Scientist: The target is a nuclear transport factor 2 family protein from Bacillota, possibly just one domain of it.

Its sequence is MENKFEEKIKNRLHRAWEEWKPGYEDWIKWSDGLYAPDATIIAIGDEPQRFKDYQKSMKDQRDMFAMDMGAIENCVAEDKTVAISYKMYLTPNQTMGKLEAGKTITIKVTEFNTFAEIPGYDEPMVTRLELISNSL

The starting design, a 65-residue minibinder, is SLTPAEEADILIDEAEELAKEVKDPEKKKEMEDAVKYVRKHGKGVGGFILDIAKAMIEHFEELLQ

Backbone model:
């Protein structure tokens, strides 16, 4: 009984990873289905911001790189939070110093996603994302 | 007190100055094109853009050595 919600949110994230798509417009739809409208994000080195603003910022990243998301490698849930790790594959669209056009690089990502049941939604939604990755 | 985005802007400006010191016209153009491209997308996630700027500076400095 006490682990029922933890299993629900772990399963939700695994399904999200199966449904993830690389294009910006597809990613917006994907992220709108997972993150609550007023969700917050804390990315490495940044102050907390609204996830909606983060979505807008990600347009530039997705214009600069073809992005592909690797499978979930670790997944641990406690209470309302799921911690996951995975790889993200970035292929520069244009050479930017060491970052060579067409040459894929790998970054390792760890996320903490805090879920809540929100009126008006059929599934738990992420209300807080903390994002940690290695440097390029 | 500088945000990652502000720090990135400073490093992008430094990369532009380094590109001016390159003598090989072909490499100079490549470096200038890279700076222009990164600056064009400078509204991305601040920490991510900063990482790119650092990687660009490091490479440019190697080319000048």
């Amino acid at each position: 009984m006490e682990n029922k919600f933890e299993e629900k949110i772990k399963n939700r994230l695994h399904r999200a990873w199966e449904e993830w798509k690389p294009g910006y417009e597809d990613w917006i739809k994907w992220s709108d289905g997972l993150y609550a409208p007023d969700a917050t994000i804390i990315a490495i080195g940044d102050e907390p911001q609204r996830f909606k603003d983060y979505q807008k910022s990600m347009k530039d990243q997705r214009d600069m790189f073809a992005m592909d998301m690797g499978a979930i490698e670790n997944c641990v849930a406690e209470d309302k939070t799921v911690a996951i790790s995975y790889k993200m594959y970035l292929t520069p669209n244009q050479t930017m110093g060491k970052l060579e056009a067409g040459k894929t690089i790998t970054i390792k990502v760890t996320e903490f996603n805090t879920f809540a049941e929100i009126p008006g939604y059929d599934e738990p939604m992420v209300t807080r994302l903390e994002l940690i990755s290695n440097s390029l | 007190s500088l945000t990652p985005a502000e720090e990135a802007d400073i490093l992008i400006d430094e990369a532009e100055e380094l590109a001016k010191e390159v003598k090989d016209p072909e490499k100079k153009k490549e470096m200038e094109d890279a700076v222009k491209y990164v600056r064009k997308h400078g509204k991305g996630v601040g920490g991510f853009i900063l990482d790119i700027a650092k990687a660009m500076i490091e490479h440019f400095e190697e080319l000048l050595q």

Where does it sit?

Colleague: Its second and third helices and their connecting loop cover a hydrophobic patch on the target: Met64, Phe65, Leu90, Met96, Leu99 and Leu136. Charged target residues, including Asp60, Asp63 and Lys98, line the rim. Every structure and binding outcome here is computed, with nothing measured.

Scientist: Can I order V45H/I52V/F60Y without worrying about losing binding?

Colleague: Yes, binding is predicted to improve. In the binder's loop, Val45 lies against target Tyr54 and Gln61, whereas His45 meets Ser57 and hydrogen-bonds to Asp60, plausibly a better match for that polar rim. The smaller Val52, in helix 3, gives up target Leu136, while binder Ala55 and Met56 gain contacts with target Leu99 and Met96. Position 60 only grazes the target either way. The credit can't be divided, and all three edits carry into the current lead.

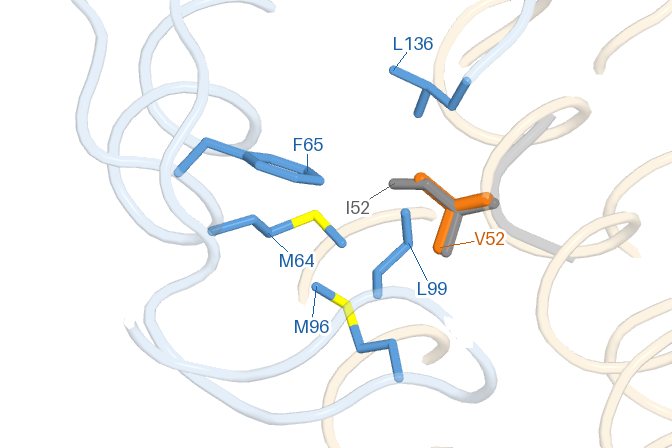
I52V beside target Met64, Phe65, Met96, Leu99 and Leu136, with the old side chain gray, the new one orange and target residues blue. Throughout, dashed lines are the polar contacts of just the one model drawn; some don't hold up in repeat predictions, and the text doesn't count them.

Scientist: Is P4G/V38I a neutral change as far as binding goes?

Colleague: No, it's predicted to be detrimental. Gly4, in helix 1, loses proline's contact with target Gly45. In helix 2, Val38 rests on target Met96, but Ile38 merely brushes Met64. Binder His41 also loses its hydrogen bond to target Asp60, and binder Ala55 its packing, so the extra bulk may unsettle the fit.

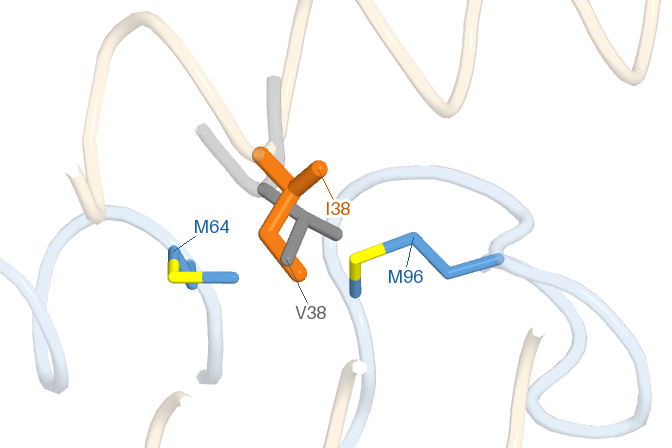
V38I with target Met64 and Met96.

Scientist: Is Y37L/H59E an upgrade?

Colleague: Yes, a predicted upgrade. Leu37, in helix 2, gives up tyrosine's hydrogen bond to the target's Asp63 backbone but still meets Met64, Gln94 and Met96. Glu59, in helix 3, stays against target Gly97 and Lys98, where a negative charge could help. Binder Ala55 gains a backbone hydrogen bond with that lysine, and binder Phe48 reaches target Met64. Both edits join the current lead.

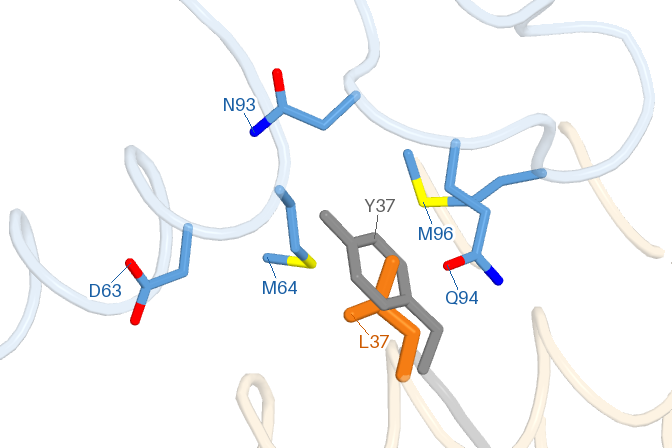
Y37L among target Asp63, Met64, Asn93, Gln94 and Met96.

Scientist: Is F48T/A55E/M56L a gain-of-affinity substitution?

Colleague: No, predicted affinity falls sharply, and the binder can't be placed reliably. In the current lead, these helix 3 residues cover the patch: Phe48 meets target Gln61, Met64, Phe65 and Leu136, Ala55 meets Lys98 and Leu99, and Met56 meets Met96. Removing the ring or putting a charge into that close fit could each be costly.

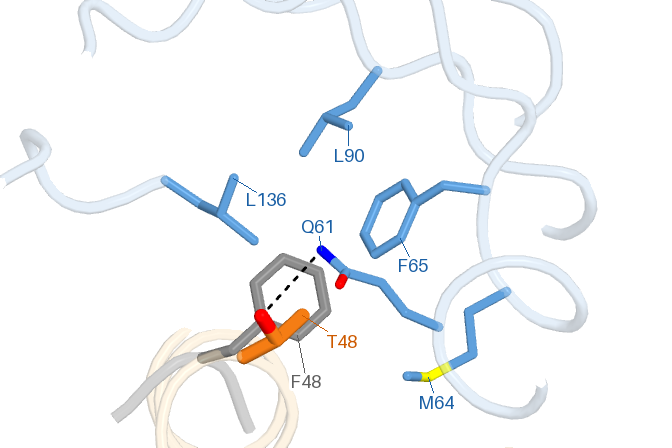
F48T with target Gln61, Met64, Phe65, Leu90 and Leu136.

Scientist: How does D33E/E58M alter the interaction between binder and target?

Colleague: The predicted interaction is diminished. Position 33, in helix 2, keeps its backbone hydrogen bond to target Gln94. In helix 3, Glu58 forms a salt bridge with target Lys98, which the uncharged Met58 hardly reaches. Losing that pair is a likely cause, though D33E may contribute.

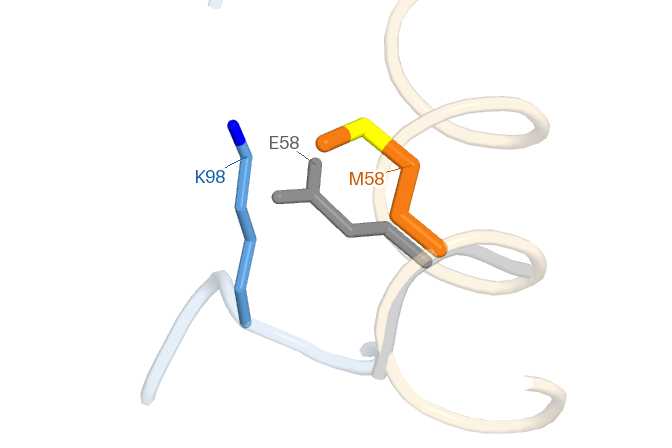
E58M next to target Lys98.

Scientist: Can I order E30R/V52I without risking binding?

Colleague: No, predicted binding drops steeply. Glu30, in helix 2, lies against target Thr95, while Arg30 finds no lasting partner, and binder Asp33 loses its bond to target Gln94. Ile52 keeps valine's contacts and adds target Met64, yet that doesn't rescue the variant. The loosened hold around Thr95 may matter more.

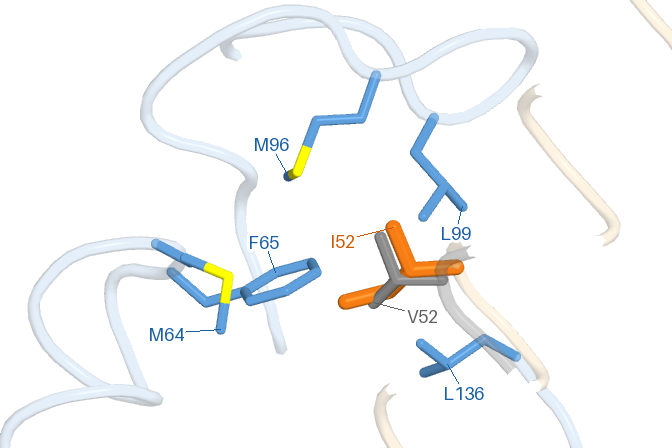
V52I among target Met64, Phe65, Met96, Leu99 and Leu136.

Scientist: Is I49Y/E58L neutral for binding?

Colleague: No, it's expected to be detrimental. Ile49, in helix 3, touches target Met64, but tyrosine, perhaps too large here, makes no consistent contact. Leu58 cannot form the salt bridge to target Lys98. A new hydrogen bond from binder His41 to target Asp63 apparently doesn't compensate.

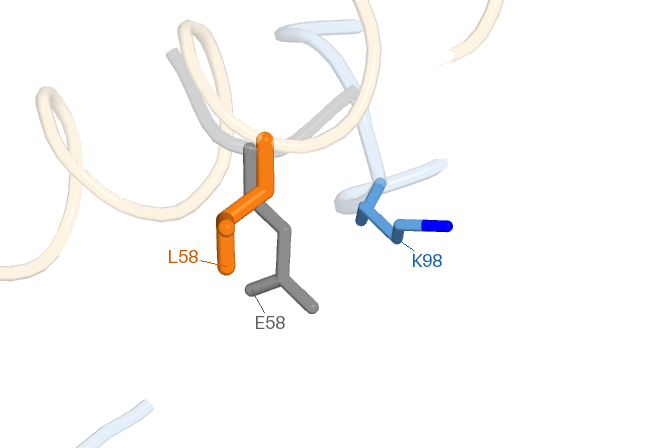
E58L next to target Lys98.

Scientist: Is D33Y/A34N/V38Y an upgrade?

Colleague: No, it's a large predicted downgrade, with no dependable binding arrangement. In the current lead, Ala34 and Val38 nestle against target Met96, while Asp33 bonds through its backbone to target Gln94. Three larger side chains on this face of helix 2 probably crowd the target's loop.

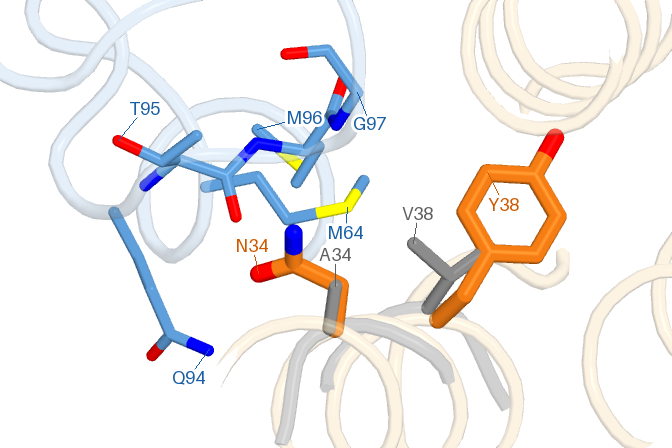
A34N and V38Y, with the variant laid onto the earlier design's pose, near target Met64, Gln94, Thr95, Met96 and Gly97.

Scientist: Does H41Y/H45K/E59Q gain affinity?

Colleague: No, it greatly reduces predicted affinity. His41, in helix 2, and His45 both hydrogen-bond to target Asp60. Tyr41 bonds to target Gln61 instead, and Lys45 only skims Asp46 and Ser57, so a positive charge near an acid is evidently no guarantee. Gln59 loses target Lys98, and binder Phe48 trades target Gln61 and Met64 for Leu90. The cost may be spread across these changes.

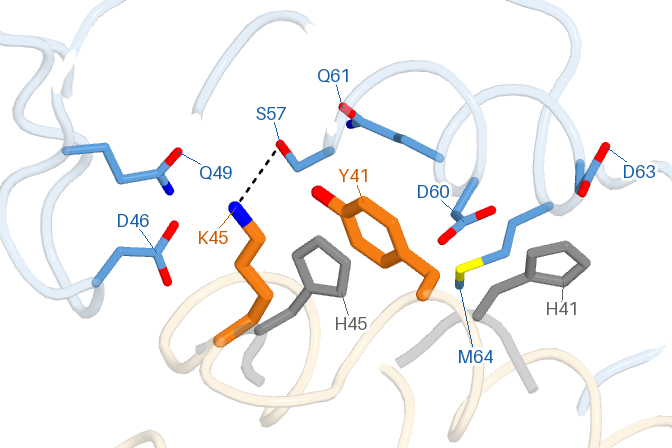
H41Y and H45K with target Asp46, Gln49, Ser57, Asp60, Gln61, Asp63 and Met64.

Scientist: What does F48N/Y60L do to the interaction?

Colleague: It's heavily diminished in the prediction. Asn48 hydrogen-bonds to target Gln61 and still touches Leu136, but leaves Met64 and Phe65. Binder Tyr60 has only a glancing contact to lose, so the missing ring at 48 is the likelier cause. A small polar side chain seems a poor cover for this greasy surface.

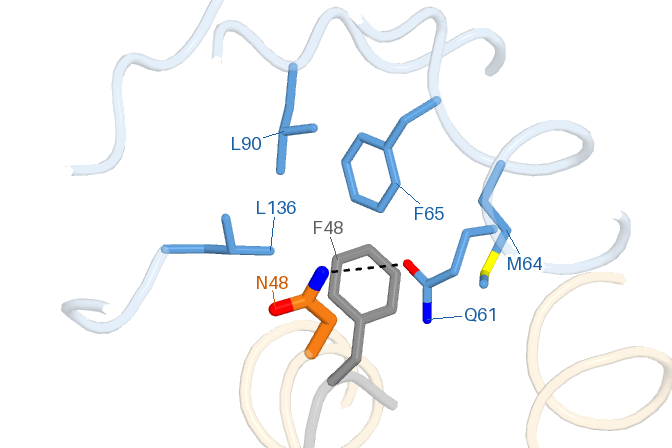
F48N with target Gln61, Met64, Phe65, Leu90 and Leu136.

Scientist: Can I order E30I/D33N and expect binding to hold?

Colleague: No, binding likely drops a long way. Ile30 still touches target Thr95, and Asn33 keeps the backbone bond to target Gln94, though binder Glu58 loses its packing against target Lys98. Those contacts don't explain so large a fall. Both edits remove a negative charge, which might matter.

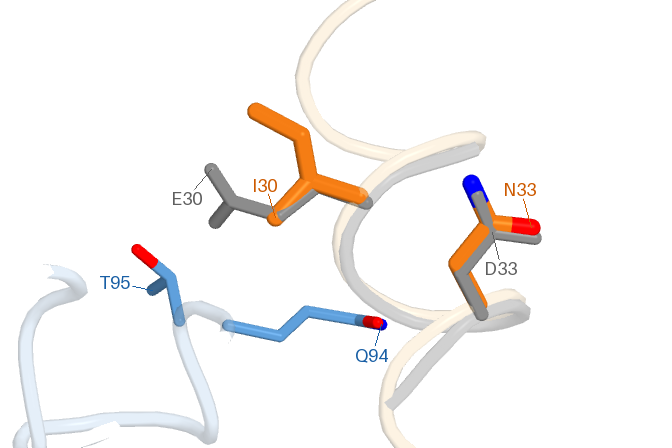
E30I and D33N beside target Gln94 and Thr95.

Scientist: Is H41Q/E58L/E59L a neutral change?

Colleague: No, it's predicted to be very detrimental. Gln41 bonds to the backbone of target Asp60 and Gln61, while binder His45 loses its bond to Asp60. Leu58 touches target Lys98 without a salt bridge, and Leu59 keeps only Gly97. Binder Lys40 gains a salt bridge to target Asp63, but that probably can't offset stripping both acids from beside Lys98.

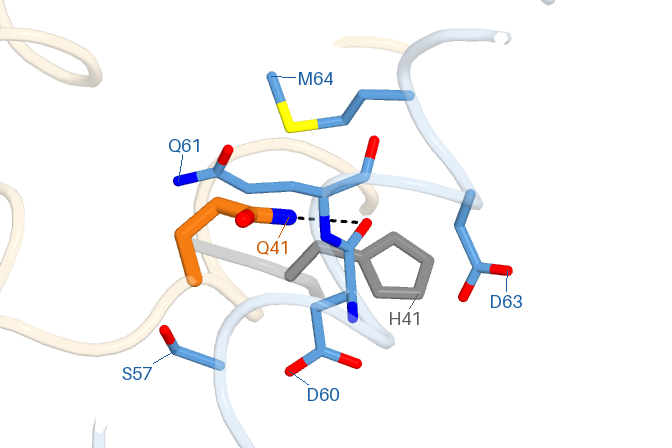
H41Q with target Ser57, Asp60, Gln61, Asp63 and Met64.

Scientist: Is D33Q/D51I an upgrade?

Colleague: No, a predicted downgrade. Gln33 loses the backbone bond to target Gln94. In helix 3, Asp51 meets target Ser135 and Leu136, whereas Ile51 keeps only the leucine, so added hydrophobicity seems to buy little at this edge. The salt bridge to target Lys98 also passes from binder Glu58 to Glu62.

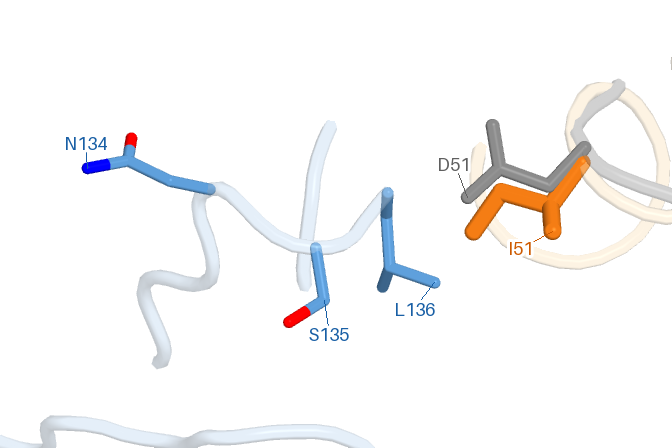
D51I beside target Asn134, Ser135 and Leu136.

Scientist: Is D9E/H41K a gain-of-affinity substitution?

Colleague: Yes, predicted affinity improves. Lys41 keeps histidine's packing against target Asp60, Asp63 and Met64, and exchanges the hydrogen bond to Asp60 for a salt bridge with Asp63. Binder Phe48 slips off target Met64. Position 9, in helix 1, has no regular target contact either way, so the lysine is the probable contributor. Both edits enter the current lead.

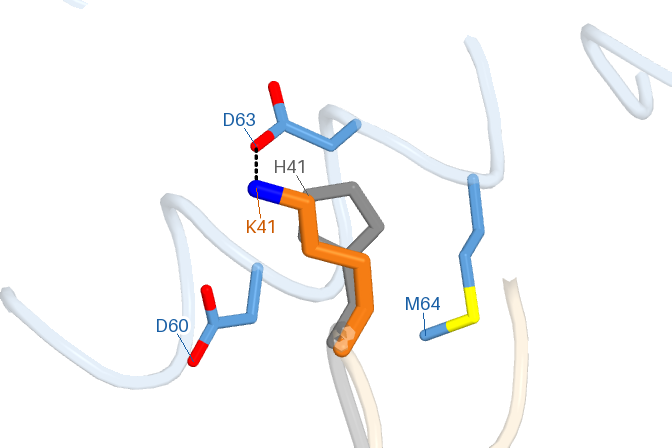
H41K with target Asp60, Asp63 and Met64.

Scientist: How does A55E/M56Q alter the interaction?

Colleague: It's greatly diminished in the model, and the binder sits differently. Ala55's backbone bond to target Lys98 and contact with Leu99 are gone, as is Met56's contact with target Met96. Glu55 and Gln56 only graze target Lys108 and Ile132. The original site appears to need nonpolar side chains here, and a small one at 55.

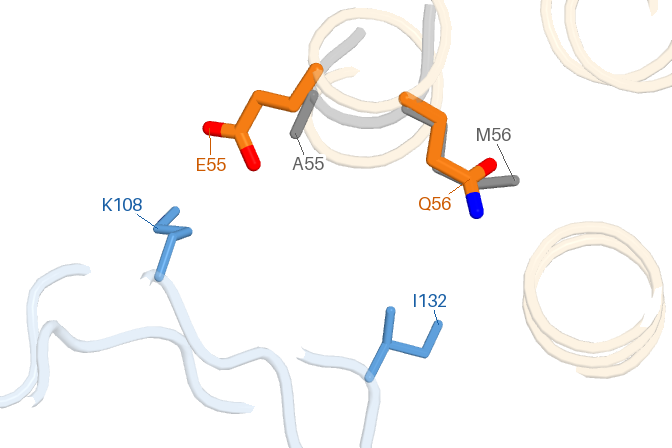
A55E and M56Q, with the old binder laid onto the new pose, near target Lys108 and Ile132.

Scientist: Can I order E30H/K41H without losing binding?

Colleague: No, binding is expected to drop substantially. His41 recovers its hydrogen bond to target Asp60 but gives up the salt bridge with Asp63. His30 leaves target Thr95, and binder Asp33 loses its bond to target Gln94, just as with Arg30. Either edit could contribute.

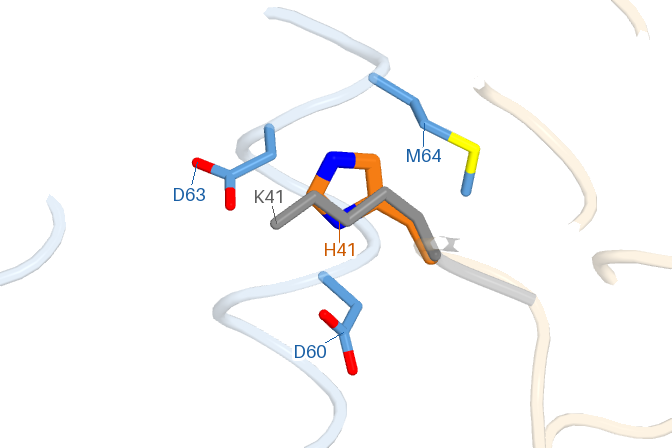
K41H with target Asp60, Asp63 and Met64.

Scientist: Which design comes out best overall?

Colleague: The one carrying D9E/Y37L/H41K/V45H/I52V/H59E/F60Y. It's predicted to bind far better than the start, with a confidently modelled interface.

Its sequence is SLTPAEEAEILIDEAEELAKEVKDPEKKKEMEDAVKLVRKKGKGHGGFILDVAKAMIEEYEELLQ

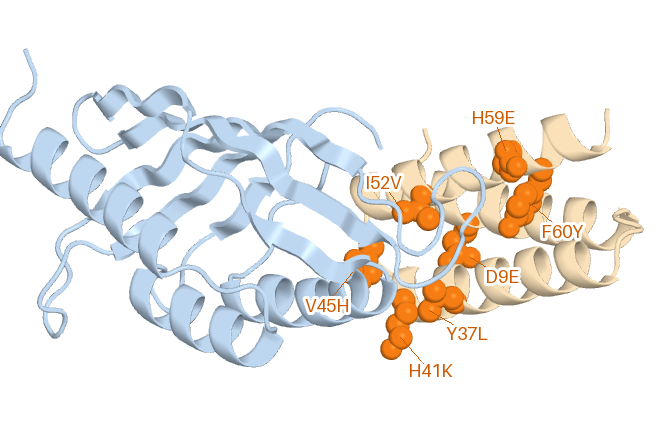
The whole final complex, with the target pale blue, the binder pale orange and side chains that differ from the start as orange spheres.

Scientist: So what does this target want from a binder?

Colleague: The predictions favor a close-fitting hydrophobic center. That means an aromatic Phe48 over target Phe65, Leu90 and Leu136, with Leu37 and Ile49 against target Met64. Compact Ala34, Val38, Val52 and Ala55, along with Met56, fit around target Met96 and Leu99.

At the rim, they favor complementary partners: binder Lys41 for target Asp63, His45 for target Asp60, and Glu58 and Glu59 beside target Lys98. Binder Glu30, Asp33 and Asp51 look worth keeping too, since every variant replacing one fares worse. Because the edits come in groups, these single-position preferences are inferences. The predictions argue against polar replacements at binder positions 48, 55 and 56, extra bulk at 34, 38 and 49, and trading the rim's acids for hydrophobic side chains.